# Substitutions in a minibinder against a urease-associated protein

The surface covered by this 64-residue minibinder centred on a short helix of its target, a urease-associated protein, and extended to a neighbouring strand and loops. All structures and binding changes described here came from computation, not laboratory measurement.

Target sequence: MLELRPSCEGCGKSLPPNASDAMICTYECTFCEVCAFTRLRNVCPNCGGNFQHRPIRTRAQLEKHPAGATSHPVSIDEASHARFFERYRDTPPGER

Starting binder: MSRYSWITDEMLEAFPDLRREILRQKGYSEDTSNEEARRVMVAFGEENPAAMELVRQSWEAKRG

Computed backbone of the complex, before any changes:
């Protein structure tokens, strides 16, 4: 089930379940739009994949399946990002 | 019509944090005009096309 992480792992910005600016990669690493656009430039530092907007879980489904409470560190592995970025910066997501 | 014609004043107003951060990275002040901010944003997109495609998709979703 998609994990609704509570904050940006790049800057710590709050990203509640209904945030319109939460971005995720395929491994559900979670960043705000600004981090994904400008700092990561659409290359995940942990897997090299692209980002998409996190889907919003309805209030009814949140009652059944609440957002995750697990804290995720505010930390970007800059060396890892640099390696993935160099490898994939010019490669369309579907061809990575 | 440029590939970045969608970068309008309306678009910039929808992404104030993005505008501020890109201007900061490029060495522009926070009081930079919208006209100049659009030019800076276009230059960012020319250097980072995958990032700007994500921004374009995000703008379409907001309008949508």
């Amino acid at each position: 089930m998609l994990e609704l992480r509570p904050s940006c792992e790049g800057c710590g910005k709050s990203l509640p379940p209904n945030a319109s600016d939460a971005m995720i990669c395929t491994y559900e690493c979670t960043f705000c739009e600004v981090c994904a656009f400008t700092r990561l430039r659409n290359v995940c530092p942990n897997c090299g994949g692209n980002f998409q907007h996190r889907p919003i879980r309805t209030r009814a489904q949140l009652e059944k399946h609440p957002a995750g409470a697990t804290s995720h560190p505010v930390s970007i592995d800059e060396a890892s990002h640099a390696r993935f970025f160099e490898r994939y910066r010019d490669t369309p997501p579907g061809e990575r | 019509m440029s590939r970045y014609s969608w970068i309008t004043d309306e678009m910039l107003e929808a992404f104030p944090d993005l505008r501020r951060e890109i201007l900061r990275q490029k060495g522009y002040s926070e009081d930079t005009s919208n006209e100049e901010a659009r030019r800076v944003m276009v230059a960012f997109g020319e250097e980072n096309p995958a990032a700007m495609e994500l921004v374009r998709q995000s703008w379409e979703a907001k309008r949508g």

At the start, the binder's second and fourth helices and nearby loops covered target M23, V34, F37, T38, R41, N42 and F51. Each trial made its substitutions in the binder and was compared with the best design so far.

## 1. Position 50

The substitution was A to W at position 50, in the fourth helix, where alanine made a backbone hydrogen bond to target N42. The predicted effect was positive, and W50 was kept. The bond survived, while the broad ring lay against target D90, T91, P92 and P93, probably burying surface that alanine could not reach.

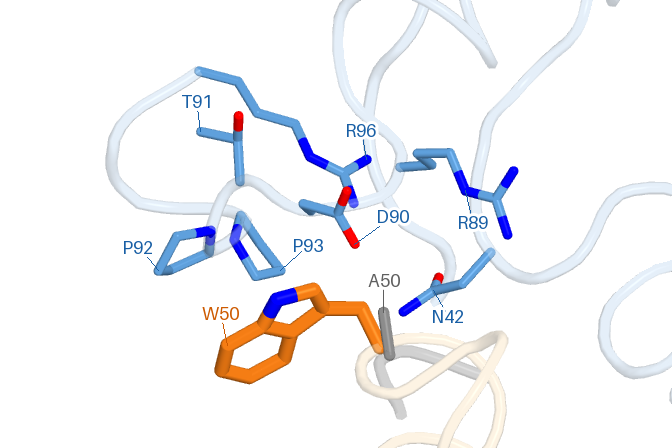
A to W at position 50 near target N42 and D90 to P93, with the old side chain gray, the new orange and target residues blue. The close-ups each come from a single predicted structure, whose polar contacts are dashed; the discussion ignores those that don't recur across predictions.

## 2. Positions 11, 50 and 61

This trial combined M to F at position 11, W to A at 50 and A to R at 61. Of the old residues, only W50 consistently touched the target. The predicted effect was negative. R61 reached target S20 and H53, but apparently could not offset losing the tryptophan's contacts.

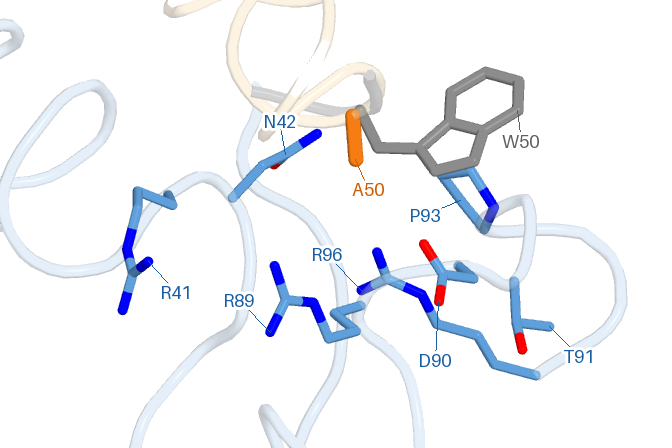
W to A at position 50 near target N42, D90 and P93.

## 3. Position 54

L54, in the fourth helix, sat against target M23, F37, N42 and F51, and the substitution was L to R at position 54. Its predicted effect was negative. Arginine hydrogen-bonded to target Q52 but lost target F51, and charge probably suited this largely hydrophobic site poorly.

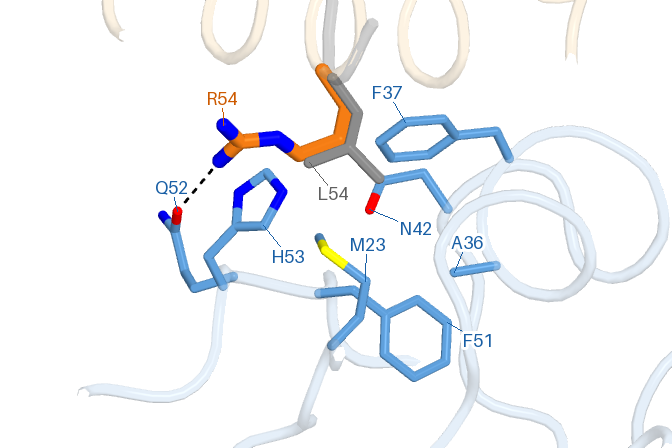
L to R at position 54 near target M23, F37, F51 and Q52.

## 4. Positions 15 and 18

F to Y at position 15, in a loop, accompanied L to F at 18, in the second helix. Both old residues touched target F37. The pair had a positive predicted effect and was carried forward. Both rings met target F37, F18 also reached target T38, and binder S58 hydrogen-bonded to target E33. Fuller aromatic packing may have helped, though neither substitution was isolated.

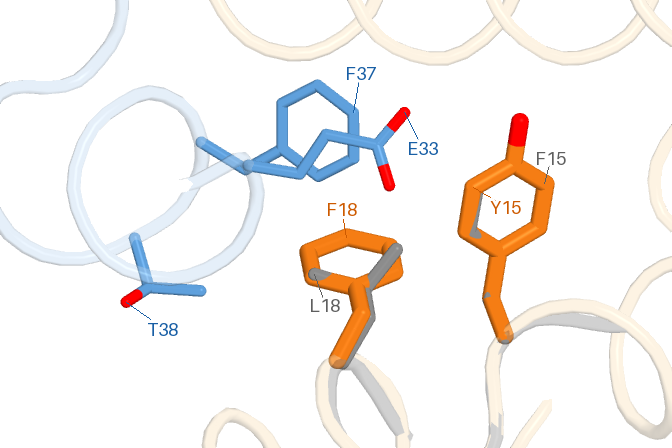
F to Y at position 15 and L to F at 18 near target E33, F37 and T38.

## 5. Position 17

The substitution was D to E at position 17, where aspartate in the second helix only grazed target V34. The predicted effect was negligible, so D17 stayed. The longer glutamate formed a salt bridge with target K13, perhaps too exposed to water to add much.

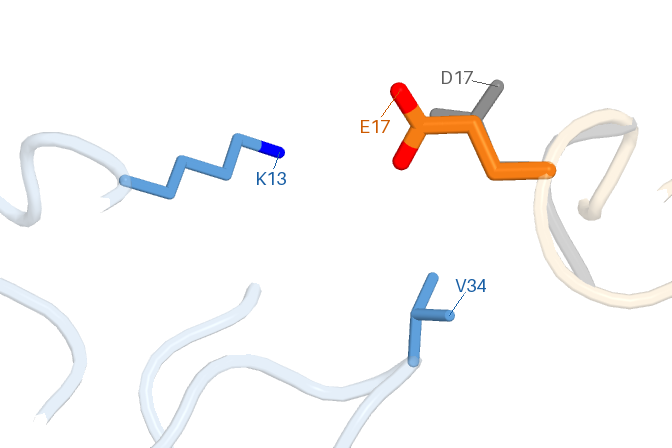
D to E at position 17 near target K13 and V34.

## 6. Positions 11, 17 and 26

M to F at position 11 and K to R at 26, both at sites without lasting target contact, joined D to E at 17, beside target V34. Together they had a positive predicted effect, and all were kept. E17 again paired with target K13, F11 and R26 stayed off the target, and binder S58 lost its hydrogen bond. Since E17 alone had changed little, the contacts did not explain the gain.

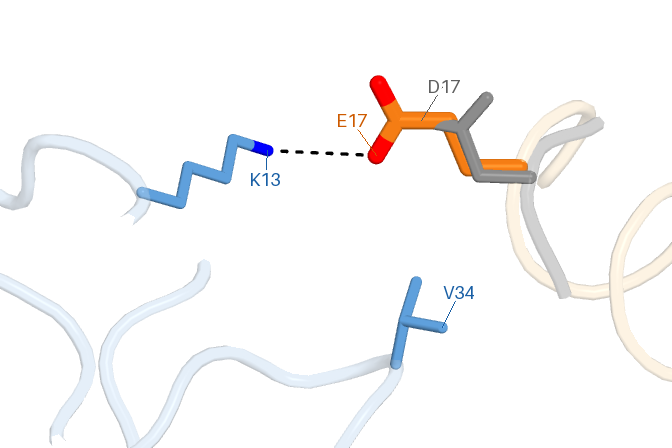
D to E at position 17 beside target K13 and V34.

## 7. Positions 17 and 50

E to D at position 17 came with W to A at 50, replacing the residues that met target K13 and D90 to P93. The predicted effect was negative. Both sets of side-chain contacts vanished, and trials 1 and 5 suggested that the tryptophan mattered more.

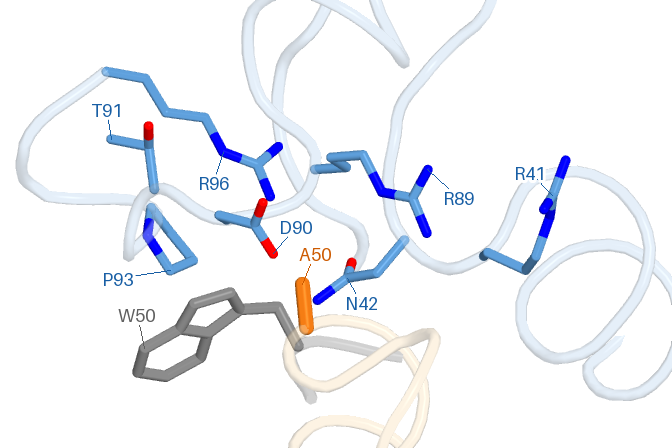
W to A at position 50 beside target N42, T91 and P93.

## 8. Positions 50 and 58

W to D at position 50, facing target D90 to P93, was paired with S to R at 58, which touched target F37. A strongly negative predicted effect followed. R58 formed a salt bridge with target E33, but D50 made no lasting contact, even with target N42. Repulsion from target D90 may have compounded the loss of the ring.

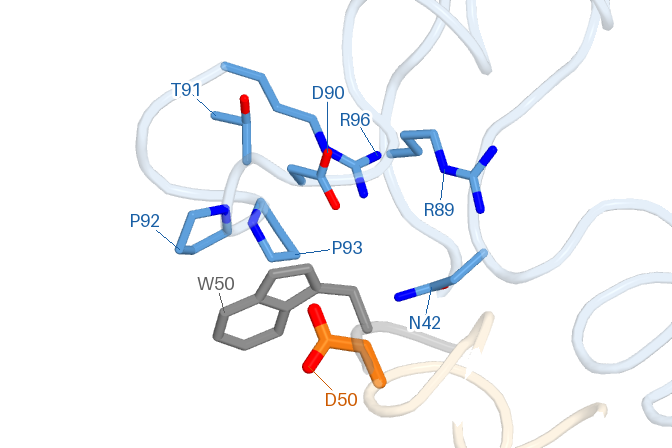
W to D at position 50 near target N42 and D90 to P93.

## 9. Position 18

F18 rested against target F37 and T38, and F to Y at position 18 added just a hydroxyl. The predicted effect was strongly negative. Tyrosine hydrogen-bonded to target E33, while binder Y15, E17 and E21 lost contacts with target F37, K13 and T38, respectively. Accommodating the hydroxyl probably shifted the second helix.

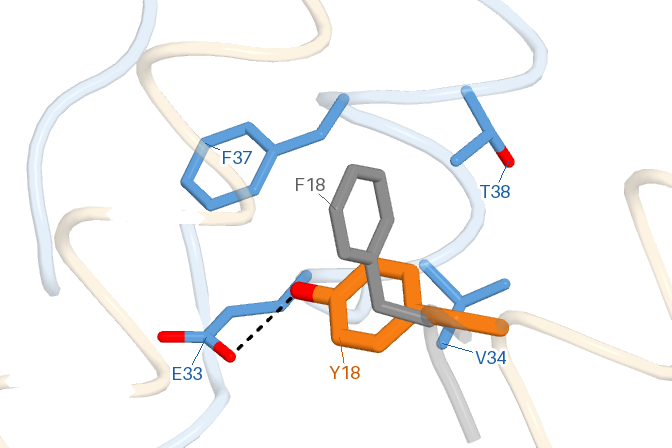
F to Y at position 18 near target E33, V34, F37 and T38.

## 10. Positions 25, 44 and 54

The substitutions were Q to H at position 25, F to W at 44 and L to P at 54. Q25 had brushed target T38, F44 touched target R41, and L54 occupied the hydrophobic site. Their predicted effect was strongly negative. W44 added target T38, but H25 lost touch and P54 retained only target F37. Proline may also have distorted the fourth helix.

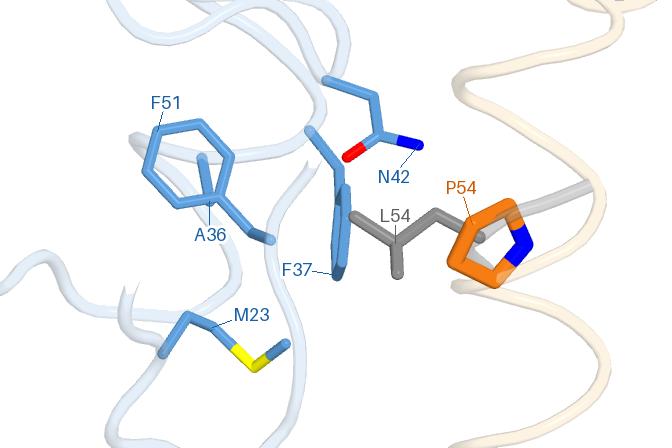
L to P at position 54 near target M23, F37, N42 and F51.

## 11. Position 54

L to N at position 54 put a polar side chain of similar size where leucine met target M23, F37, N42 and F51. This had a large negative predicted effect. Asparagine hydrogen-bonded to target Q52 and the target F51 backbone, but packed only against target F37. Polar bonds seemed a poor replacement for hydrophobic burial.

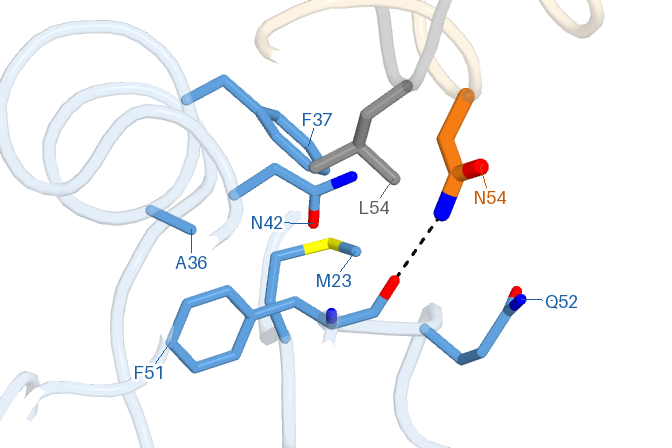
L to N at position 54 near target F37, F51 and Q52.

## 12. Positions 17, 44 and 55

E to K at position 17, F to T at 44 and V to I at 55 replaced residues contacting target K13, R41 and F37, respectively. The predicted effect was strongly negative. The binder could not be placed reliably, so repulsion between binder K17 and target K13 was only one possible cause.

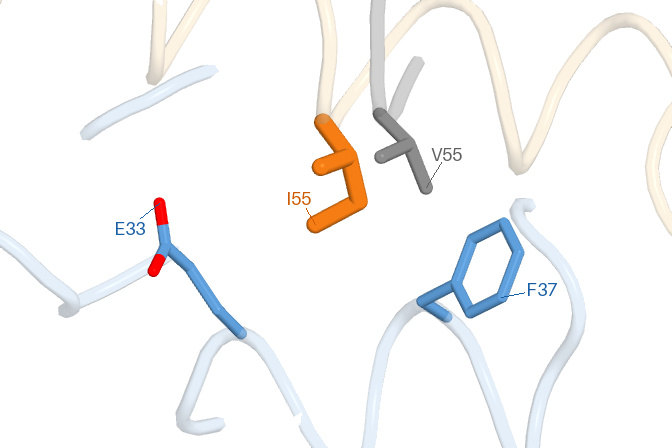
V to I at position 55 with target E33 and F37.

## 13. Positions 18 and 50

F to L at position 18, against target F37 and T38, accompanied W to A at 50, against target D90 to P93. The predicted effect proved strongly negative. L18 retained only target F37, and A50 only its backbone bond, so shrinking both probably uncovered too much surface.

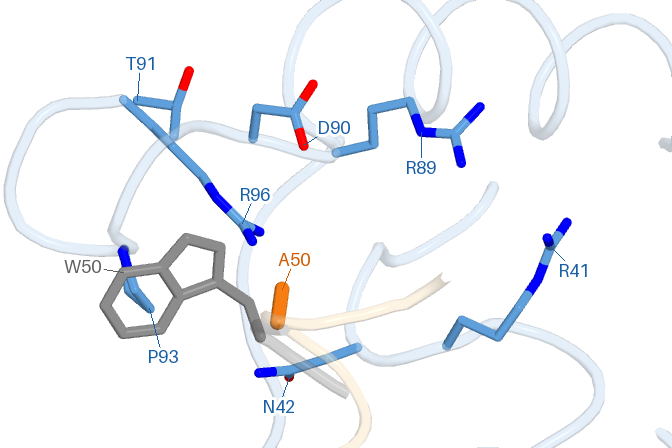
W to A at position 50 near target R41, N42 and P93.

## 14. Positions 15 and 50

This trial made Y to M at position 15, which touched target F37, and W to S at 50, which covered target D90 to P93. Its predicted effect was negative. M15 lost contact, and serine's hydrogen bonds to target N42 and R96 apparently could not compensate for the missing rings.

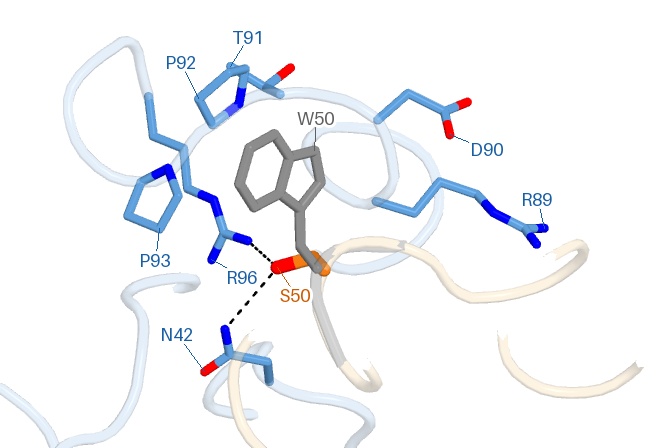
W to S at position 50 near target N42, P93 and R96.

## 15. Positions 51 and 54

A to I at position 51, next to target R41, came with L to F at 54, in the hydrophobic site. For the pair, the predicted effect was strongly negative. Both kept their partners and F54 added target A36, but binder I22, F44 and E47 lost contacts. Extra bulk at either position may have wedged the surfaces apart.

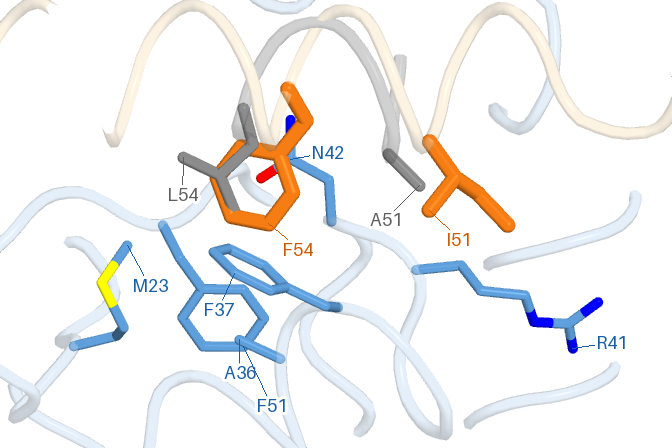
A to I at position 51 and L to F at 54 near target A36, F37, R41 and F51.

## 16. Position 54

The substitution was L to Y at position 54, where leucine nestled among target M23, F37, N42 and F51. The predicted effect was strongly negative, and no dependable binding arrangement emerged. Tyrosine was probably too large or too polar for the site.

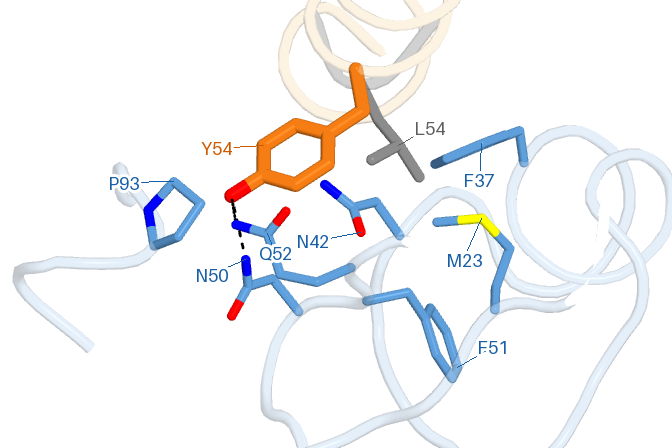
L to Y at position 54 with target M23, F37, N42 and F51.

## 17. Positions 18 and 49

F to E at position 18, against target F37 and T38, joined P to S at 49, which skimmed target D90. A large negative predicted effect resulted, leaving the binder's placement uncertain. Charge beside target F37 may have been costly, as may losing proline at the start of the fourth helix.

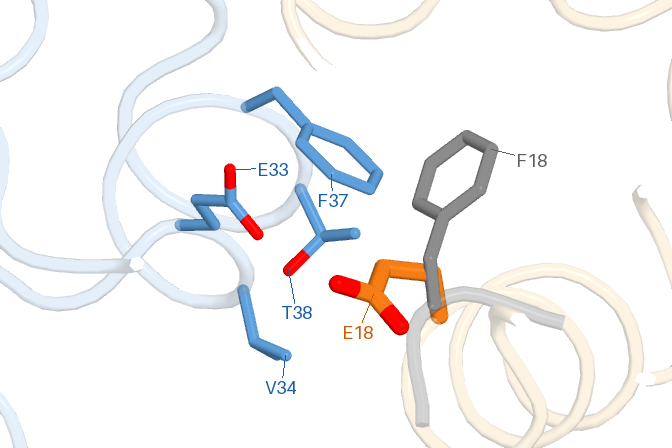
F to E at position 18 with target E33, V34, F37 and T38.

## 18. Positions 18, 25 and 55

The substitutions were F to W at position 18, Q to E at 25 and V to I at 55. F18 touched target F37 and T38, Q25 grazed target T38, and V55 met target F37. The predicted effect was strongly negative. W18 spread onto target E33 and V34, while binder Y15 and E17 lost their contacts and W50 its backbone bond. The resemblance to trial 9 suggested crowding at position 18.

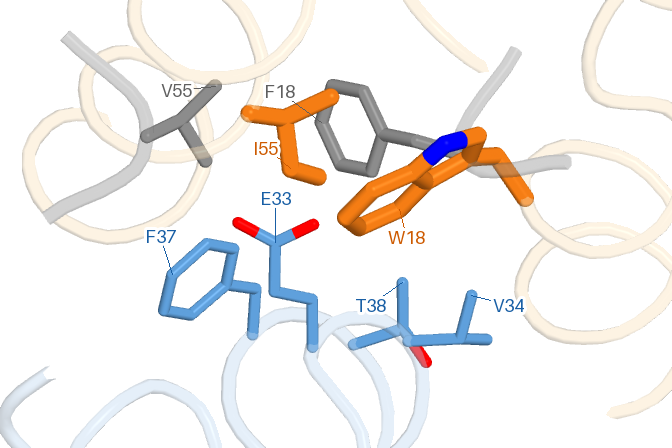
F to W at position 18 and V to I at 55 near target E33, V34, F37 and T38.

## 19. Positions 18 and 50

F to L at position 18 and W to N at 50 replaced the rings covering target F37 and T38, and D90 to P93. Their predicted effect was strongly negative. L18 lost target T38, and N50 hydrogen-bonded to the backbone of target Y88, R89 and T91, which apparently did not repay the lost packing.

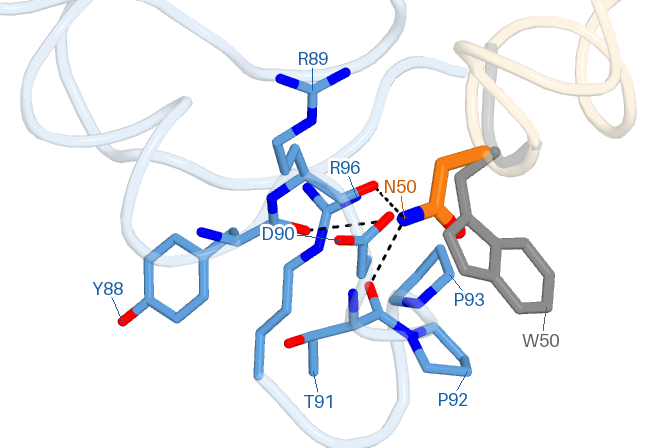
W to N at position 50 near target Y88, R89 and T91.

## What the predictions favor

The best design came from trial 6 and carried F11, Y15, E17, F18, R26 and W50. Its modelled interface was confident, and its predicted binding was far better than the starting design's.

Final binder: MSRYSWITDEFLEAYPEFRREILRQRGYSEDTSNEEARRVMVAFGEENPWAMELVRQSWEAKRG

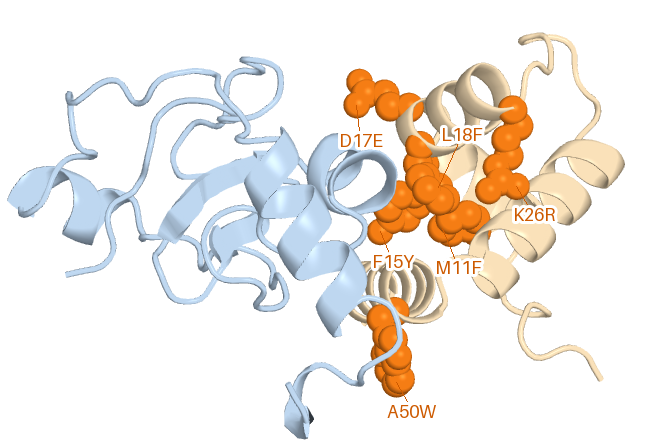
The whole final complex, target pale blue and binder pale orange, with side chains that differ from the start as orange spheres.

The predictions favored hydrophobic cover around target F37, supplied by binder Y15, F18, L54 and V55, with E21 and I22 against target T38, and F44, N48 and A51 against target R41. Position 50 wanted tryptophan's broad ring over target D90 to P93, and every design with a smaller residue there fared worse. Position 54 favored leucine over charged, polar or bulkier replacements. Position 18 favored phenylalanine, although only tyrosine was tested there alone.

The salt bridge from binder E17 to target K13 added little by itself, and the roles of binder F11 and R26 remained unexplained. The predictions argued against enlarging positions 18 and 54, and against trading snug nonpolar packing for extra hydrogen bonds or salt bridges.